# Edits to a helical minibinder against TsaE

The starting design was a 70-residue minibinder with three helices, modelled against the tRNA threonylcarbamoyladenosine biosynthesis protein TsaE from the Terrabacteria group.

Target sequence: MASDAVGAVSLVAATPDEMVRLGQRMGALLAAGDLVLLYGDLGAGKTTLVKGIALGLGVADQVASPTFALIHLHRGRVALCHVDLYRLDSADQLEPLGLEECLEGDAVTVVEWPEIASDWLPPCRLEVRISLAEGADVADEAVDATPRLVEITGRGARMQSLVKELANAGAGA

Starting design: QEFDSEAAREKFRQAVKAEAAANLDEGLLVDEETVRFLERQLARLRASGKASPEMIVLFEAQIEQYREHL

In silico complex, binder last:
Amino acid sequence: MASDAVGAVSLVAATPDEMVRLGQRMGALLAAGDLVLLYGDLGAGKTTLVKGIALGLGVADQVASPTFALIHLHRGRVALCHVDLYRLDSADQLEPLGLEECLEGDAVTVVEWPEIASDWLPPCRLEVRISLAEGADVADEAVDATPRLVEITGRGARMQSLVKELANAGAGA
Amino acid sequence: QEFDSEAAREKFRQAVKAEAAANLDEGLLVDEETVRFLERQLARLRASGKASPEMIVLFEAQIEQYREHL
Repeated sequence: MASDAVGAVSLVAATPDEMVRLGQRMGALLAAGDLVLLYGDLGAGKTTLVKGIALGLGVADQVASPTFALIHLHRGRVALCHVDLYRLDSADQLEPLGLEECLEGDAVTVVEWPEIASDWLPPCRLEVRISLAEGADVADEAVDATPRLVEITGRGARMQSLVKELANAGAGA
Repeated sequence: QEFDSEAAREKFRQAVKAEAAANLDEGLLVDEETVRFLERQLARLRASGKASPEMIVLFEAQIEQYREHL
């Protein structure tokens, strides 16, 4: 019996360049109003993936983690609202942050460290989990040499269709 | 997210400004619309009555650094 609740794909990004290219393919498929949640430990490659997404959206400027900024808006062919919730420790802080300008606007919103906000954020979204492949528990230097497992799950019909496109392109690309 | 002291507040503020300056050096493009977006978010934070001092300082310091750049 086929499960039809959620579209999902697992991909391997062996290098930072592969992570950027994966993000670029994602950005090419994303559209204004789309939401992406990025899960993973510090150094897993979330911001590297966002750099790729920004390229796919036609963003020209440098993307860095907005750790102190919490939110940064980048202009491109499609605007990117890059959010990092690492510094928040309670869902009560989400409302004052005012994310609705990004979520209701003409941007793709990408949220790093979304755990505290996952129930608060819209349910139609792409969920991306980045982890180190087999047995990686080393310092940052060795982490660059270790492949990443990238698990992408689409919630809602549009995101499920997007994941299917990623799975087809990733397999042949 | 309250500061233990004025010294801790100032240390945090300087860390935020340093990161903002580093982002500019690395190629982040900031223009008037970027700063106005951040100012709108700061206004929302202030009006909410729920923003932590850390959140307020974060946006204020970042806006200050970017306006100096402009």

The binder's first and third helices gathered around the target's loop residue F68. The loop after the first helix ran alongside target D61, Q62 and H72. The second helix rested F37 against target I71, L73, E101 and C102 and reached on to target P96, while salt bridges engaged target R75, R87, E95, E100 and E101.

All structures and binding effects here were computed, and only experiments could confirm them. Each design was made from and compared with the best so far, called the working design.

## L to A at position 28

Binder L28, in the first loop, lay against target H72. Trimming it to alanine was predicted to be damaging. A28 only grazed target D61 and Q62, and binder G27 lost its backbone hydrogen bond to target Q62. The leucine probably helped seat the loop, and it was kept.

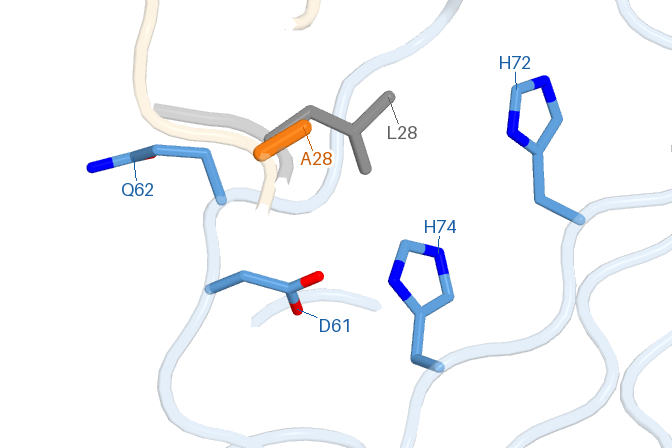
L to A at position 28 near target D61, Q62, H72 and H74, with the old side chain gray, the new one orange and the target's residues blue. Throughout, dashed lines are the polar contacts of just the one model drawn; the text follows the consensus of the predictions, so the two can differ.

## Q to N at position 1 and E to K at position 19

Binder Q1 hydrogen-bonded to target Q93, while E19, in the first helix, touched target F68 and hydrogen-bonded to its backbone. Together the edits were predicted to be damaging, and both were dropped. N1 found no lasting partner, K19 touched F68 without the hydrogen bond, and binder E54 lost its salt bridge to target R87. Neither edit could be blamed individually.

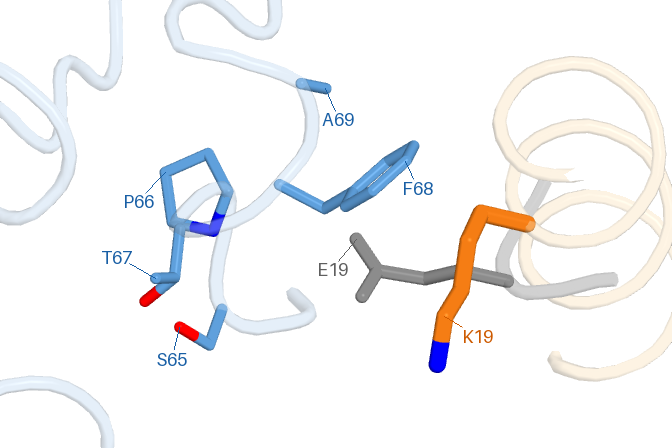
E to K at position 19, beside target S65 through A69.

## E to D at position 19

This edit kept the charge of binder E19 but shortened its reach toward target F68. It was predicted to be advantageous and entered the working design. D19 still touched F68, though without the backbone hydrogen bond. Binder N23 gained a hydrogen bond to target H72, and binder M55 shifted from target L97 to L70. The shorter side chain may have let its neighbors settle more favorably.

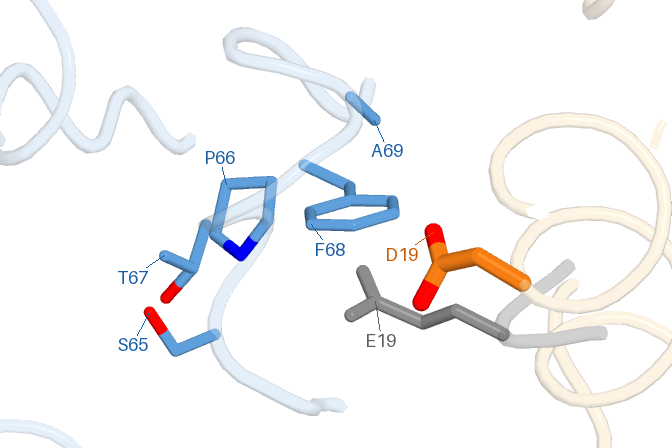
E to D at position 19, beside target S65 through A69.

## D to P at position 19

Binder D19 sat within the first helix, against target F68. Proline here was predicted to be severely damaging, and the binder could no longer be placed reliably on the target. Lacking a backbone NH, proline probably disrupted the helix. D19 stayed.

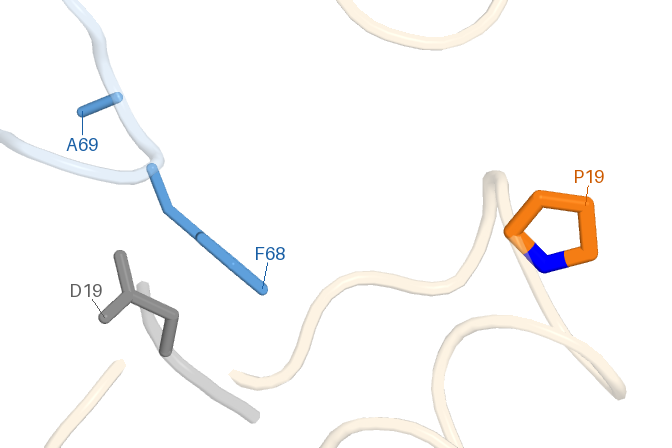
D to P at position 19 near target F68 and A69, with the variant overlaid on the earlier design's pose.

## L to P at position 28

Proline replaced the binder leucine that leaned on target H72. The prediction was for heavy damage, so L28 remained. P28 touched both target H72 and H74, but binder G27's backbone bond to target Q62 disappeared, as it had with alanine. The rigid ring may have forced the loop into a less suitable shape.

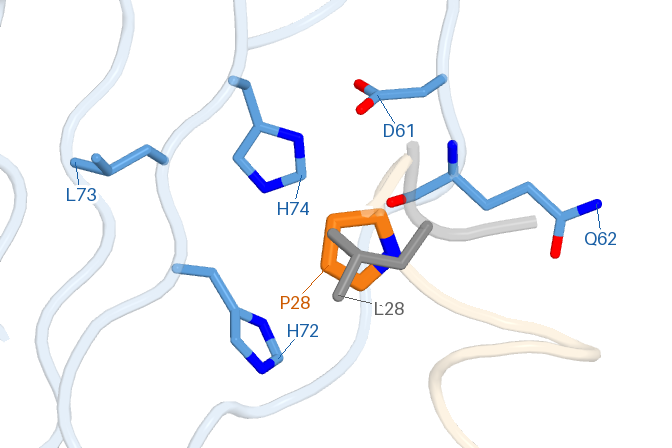
L to P at position 28, with target D61, Q62, H72, L73 and H74.

## L to W at position 45

Binder L45, in the second helix, rested against target P96. Tryptophan was predicted to be damaging and was not adopted. W45 reached target L88 and Q93 as well as P96, but binder M55 lost touch with target L70 and Q93, and binder N23 lost its bond to target H72. The large ring probably crowded M55 aside.

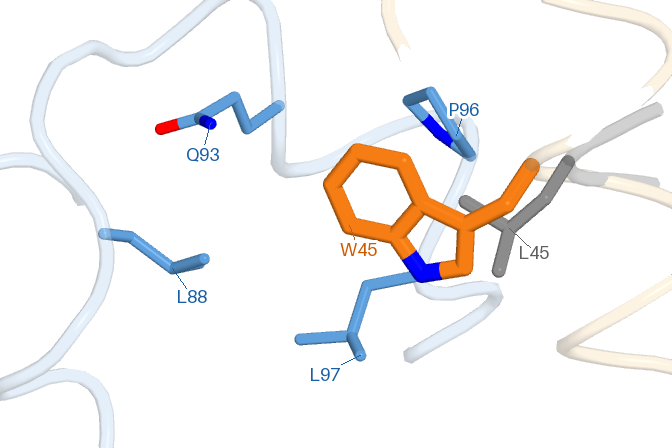
L to W at position 45, with target L88, Q93, P96 and L97.

## N to Y at position 23 and Q to A at position 41

Binder N23, in the first helix, hydrogen-bonded to target H72. Binder Q41, in the second, touched target L97 and hydrogen-bonded to target E101 and the G98 backbone. The pair was predicted to be advantageous, and both edits joined the working design.

Y23 lay against target A64, P66 and H72 and hydrogen-bonded to the A64 backbone. Binder D19 gained contact with target P66 and a bond to the T67 backbone. A41 merely skimmed target P96 and L97, and binder R44 lost its salt bridge to target E100. Tyrosine's broad ring and hydroxyl plausibly suited this loop, but the two edits were never tested separately.

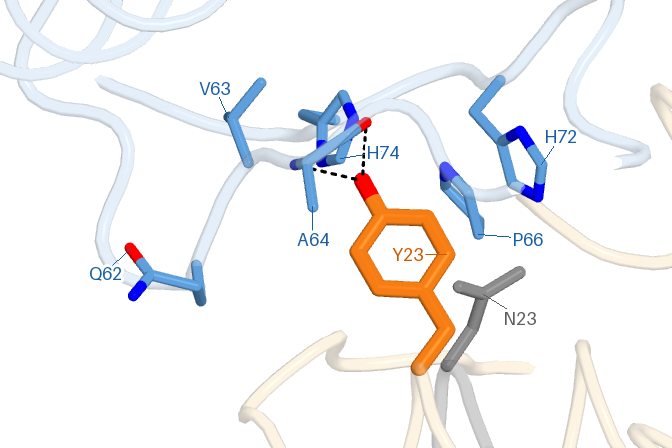
N to Y at position 23, with target Q62, V63, A64, P66, H72 and H74.

## L to I at position 28

Binder L28, still against target H72, was exchanged for its isomer. The edit was predicted to be strongly damaging and was discarded. I28 touched target H72 and H74, but binder Y23 lost contact with H72, and binder L38 and F59 came away from target I71. Branching next to the backbone may have shifted the binder, suggesting that leucine's shape mattered beyond its hydrophobicity.

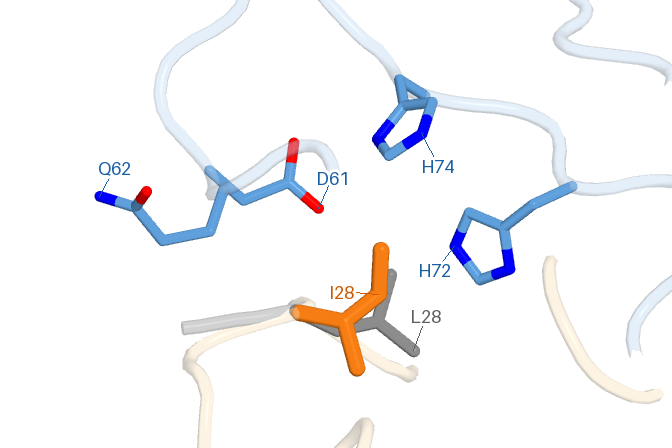
L to I at position 28, with target D61, Q62, H72 and H74.

## V to L at position 16 and A to I at position 41

Binder V16 contacted target F68, and binder A41 lay at the fringe of target P96 and L97. Enlarging both was predicted to be very damaging, and neither edit was retained. I41 met target L97, but L16 only brushed target F68 and R87, and binder F12 and A15 also lost F68. Disturbed packing around that ring was a likely cause, though either edit could have contributed.

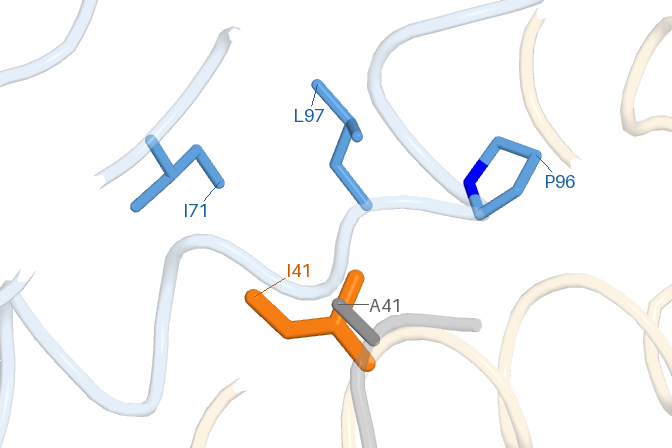
A to I at position 41, with target I71, P96 and L97.

## A to V at position 15

Binder A15 presented its methyl group to target F68. Valine was predicted to be damaging, leaving alanine in place. V15 still touched F68, and binder Y23 gained a bond to the target Q62 backbone, while binder L38 lost target I71. These contacts gave no clear explanation, although valine's weaker preference for helices may have played a part.

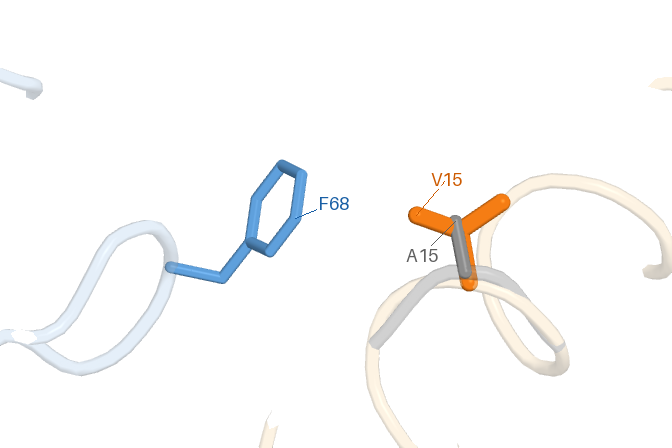
A to V at position 15, beside target F68.

## M to H at position 55

Binder M55, in the third helix, touched target Q93. Histidine brought a prediction of severe damage and was set aside. H55 reached target L88 as well as Q93, but binder L38 and F59 lost target I71. A rigid ring probably fitted less easily than the flexible methionine.

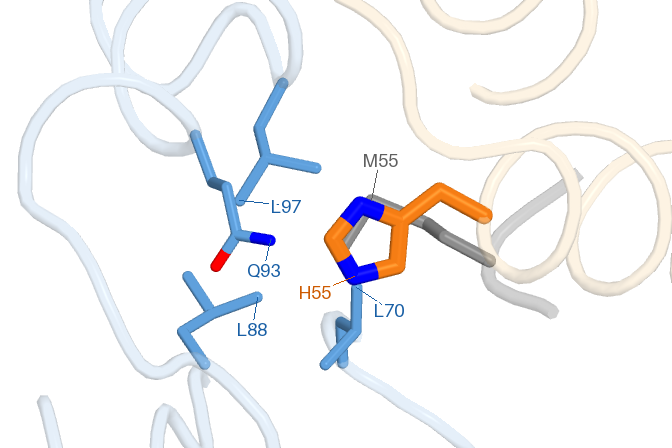
M to H at position 55, with target L70, L88, Q93 and L97.

## M to F at position 55

Phenylalanine put a nonpolar ring where binder M55 met target Q93. This was predicted to be highly damaging, and methionine stayed. F55 touched target L70, L88 and Q93, but binder Y23 and G27 lost their bonds to the target backbone, and binder L28 left target H72. With both polar and nonpolar rings faring badly, shape seemed the likelier problem.

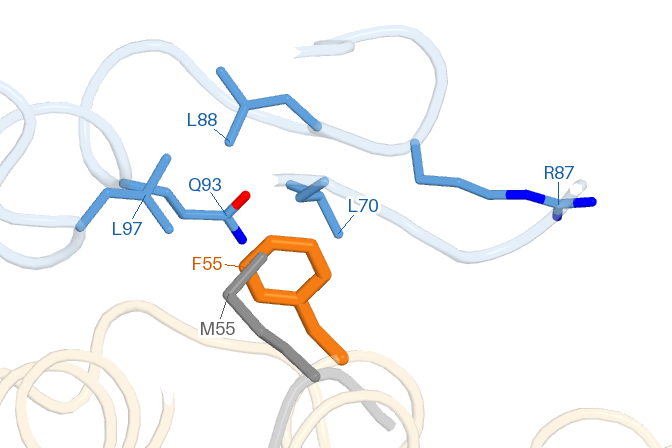
M to F at position 55, with target L70, R87, L88, Q93 and L97.

## L to Q at position 45

Binder L45 now contacted both target P96 and L97. The edit to glutamine was predicted to be advantageous and became part of the working design. Q45 kept only P96, which binder A51 now touched in place of S48, and binder E33 gained packing against target R75. No new hydrogen bond explained the gain. Given the tryptophan result, a slender, flexible side chain may have left more room for its neighbors.

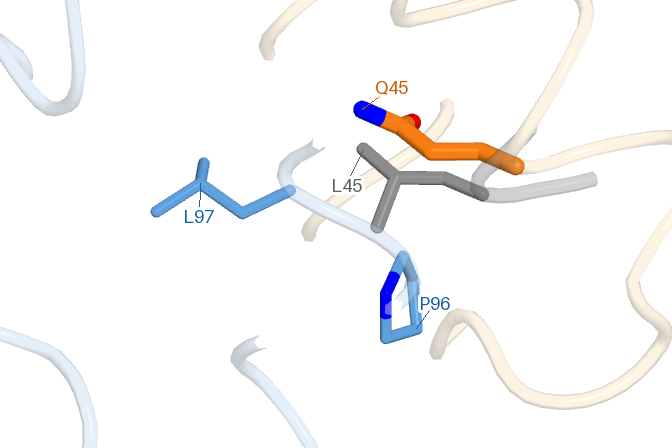
L to Q at position 45, beside target P96 and L97.

## L to M at position 58

Binder L58, in the third helix, lay against target F68 and L70. Methionine was predicted to be markedly damaging, so leucine was retained. M58 kept the same partners, while binder L29 lost target A60 and binder Y66 lost its packing against target H72. The local contacts did not account for so large an effect.

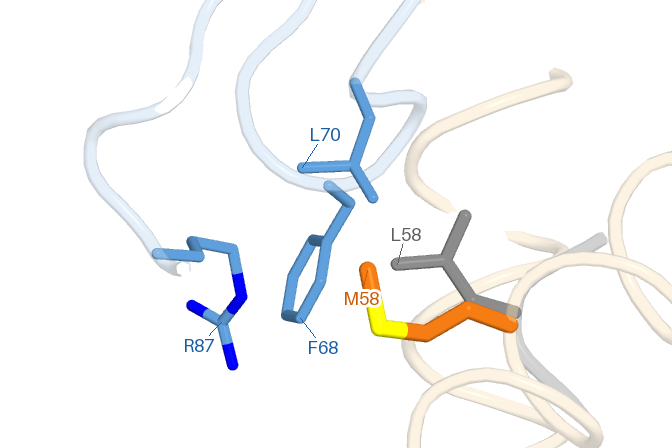
L to M at position 58, with target F68, L70 and R87.

## G to D at position 27

Binder G27, in the first loop, formed a backbone-to-backbone hydrogen bond with target Q62. Aspartate was predicted to be severely damaging and was not carried forward. D27 made no persistent contact. Despite new contacts from the other helices, binder Y23 lost its bond to target A64, and binder L28 and L29 lost target H72 and A60, respectively. The loop may have needed glycine's backbone freedom, and the nearby target D61 may have repelled the added charge.

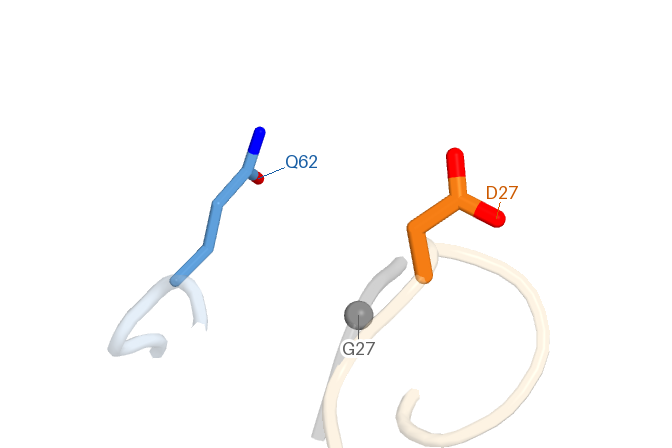
G to D at position 27, beside target Q62.

## The final design

The best design carried E to D at position 19, N to Y at position 23, Q to A at position 41 and L to Q at position 45. It was predicted to be far better than the start, with a confidently modelled interface.

Final design: QEFDSEAAREKFRQAVKADAAAYLDEGLLVDEETVRFLERALARQRASGKASPEMIVLFEAQIEQYREHL

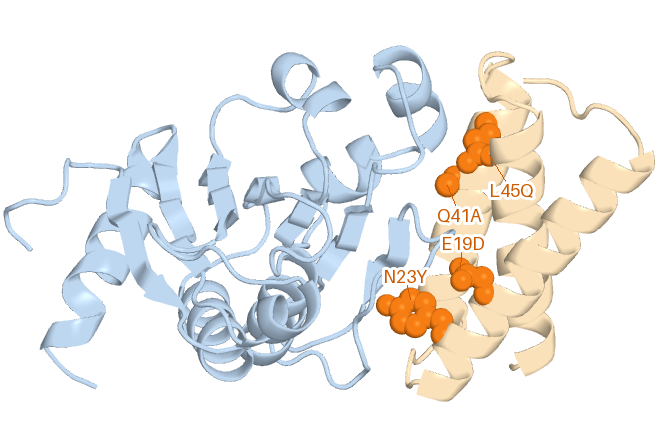
The final complex, with the target pale blue, the binder pale orange and the side chains that differ from the start as orange spheres.

## What the predictions favor against TsaE

The predictions favored a close nonpolar fit around target F68, supplied by binder F12, A15, V16 and L58. Beside it, they preferred a short acid at binder position 19, which in the final design bonded to the target T67 and F68 backbone. Tyrosine at binder position 23 covered target A64, P66 and H72, although its benefit was seen only together with alanine at position 41.

In the binder's first loop, they favored glycine at position 27 for backbone pairing with target Q62, and leucine at position 28 against target H72. Near target Q93 and P96, flexible side chains did best: glutamine at binder position 45 and methionine at position 55. Binder F37 and F59 covered target I71, and salt bridges joined binder D31 and E33 to target R75, binder R40 and R44 to target E101, and binder K50 to target E95. Those positions were never edited, so their importance remained untested.

The predictions argued against proline at binder positions 19 and 28, rings at 45 and 55, and even conservative swaps at 15, 28 and 58. Side chains that reached additional target residues often did so while contacts elsewhere were lost, so the fit of the whole interface appeared to matter more than the reach of any one residue.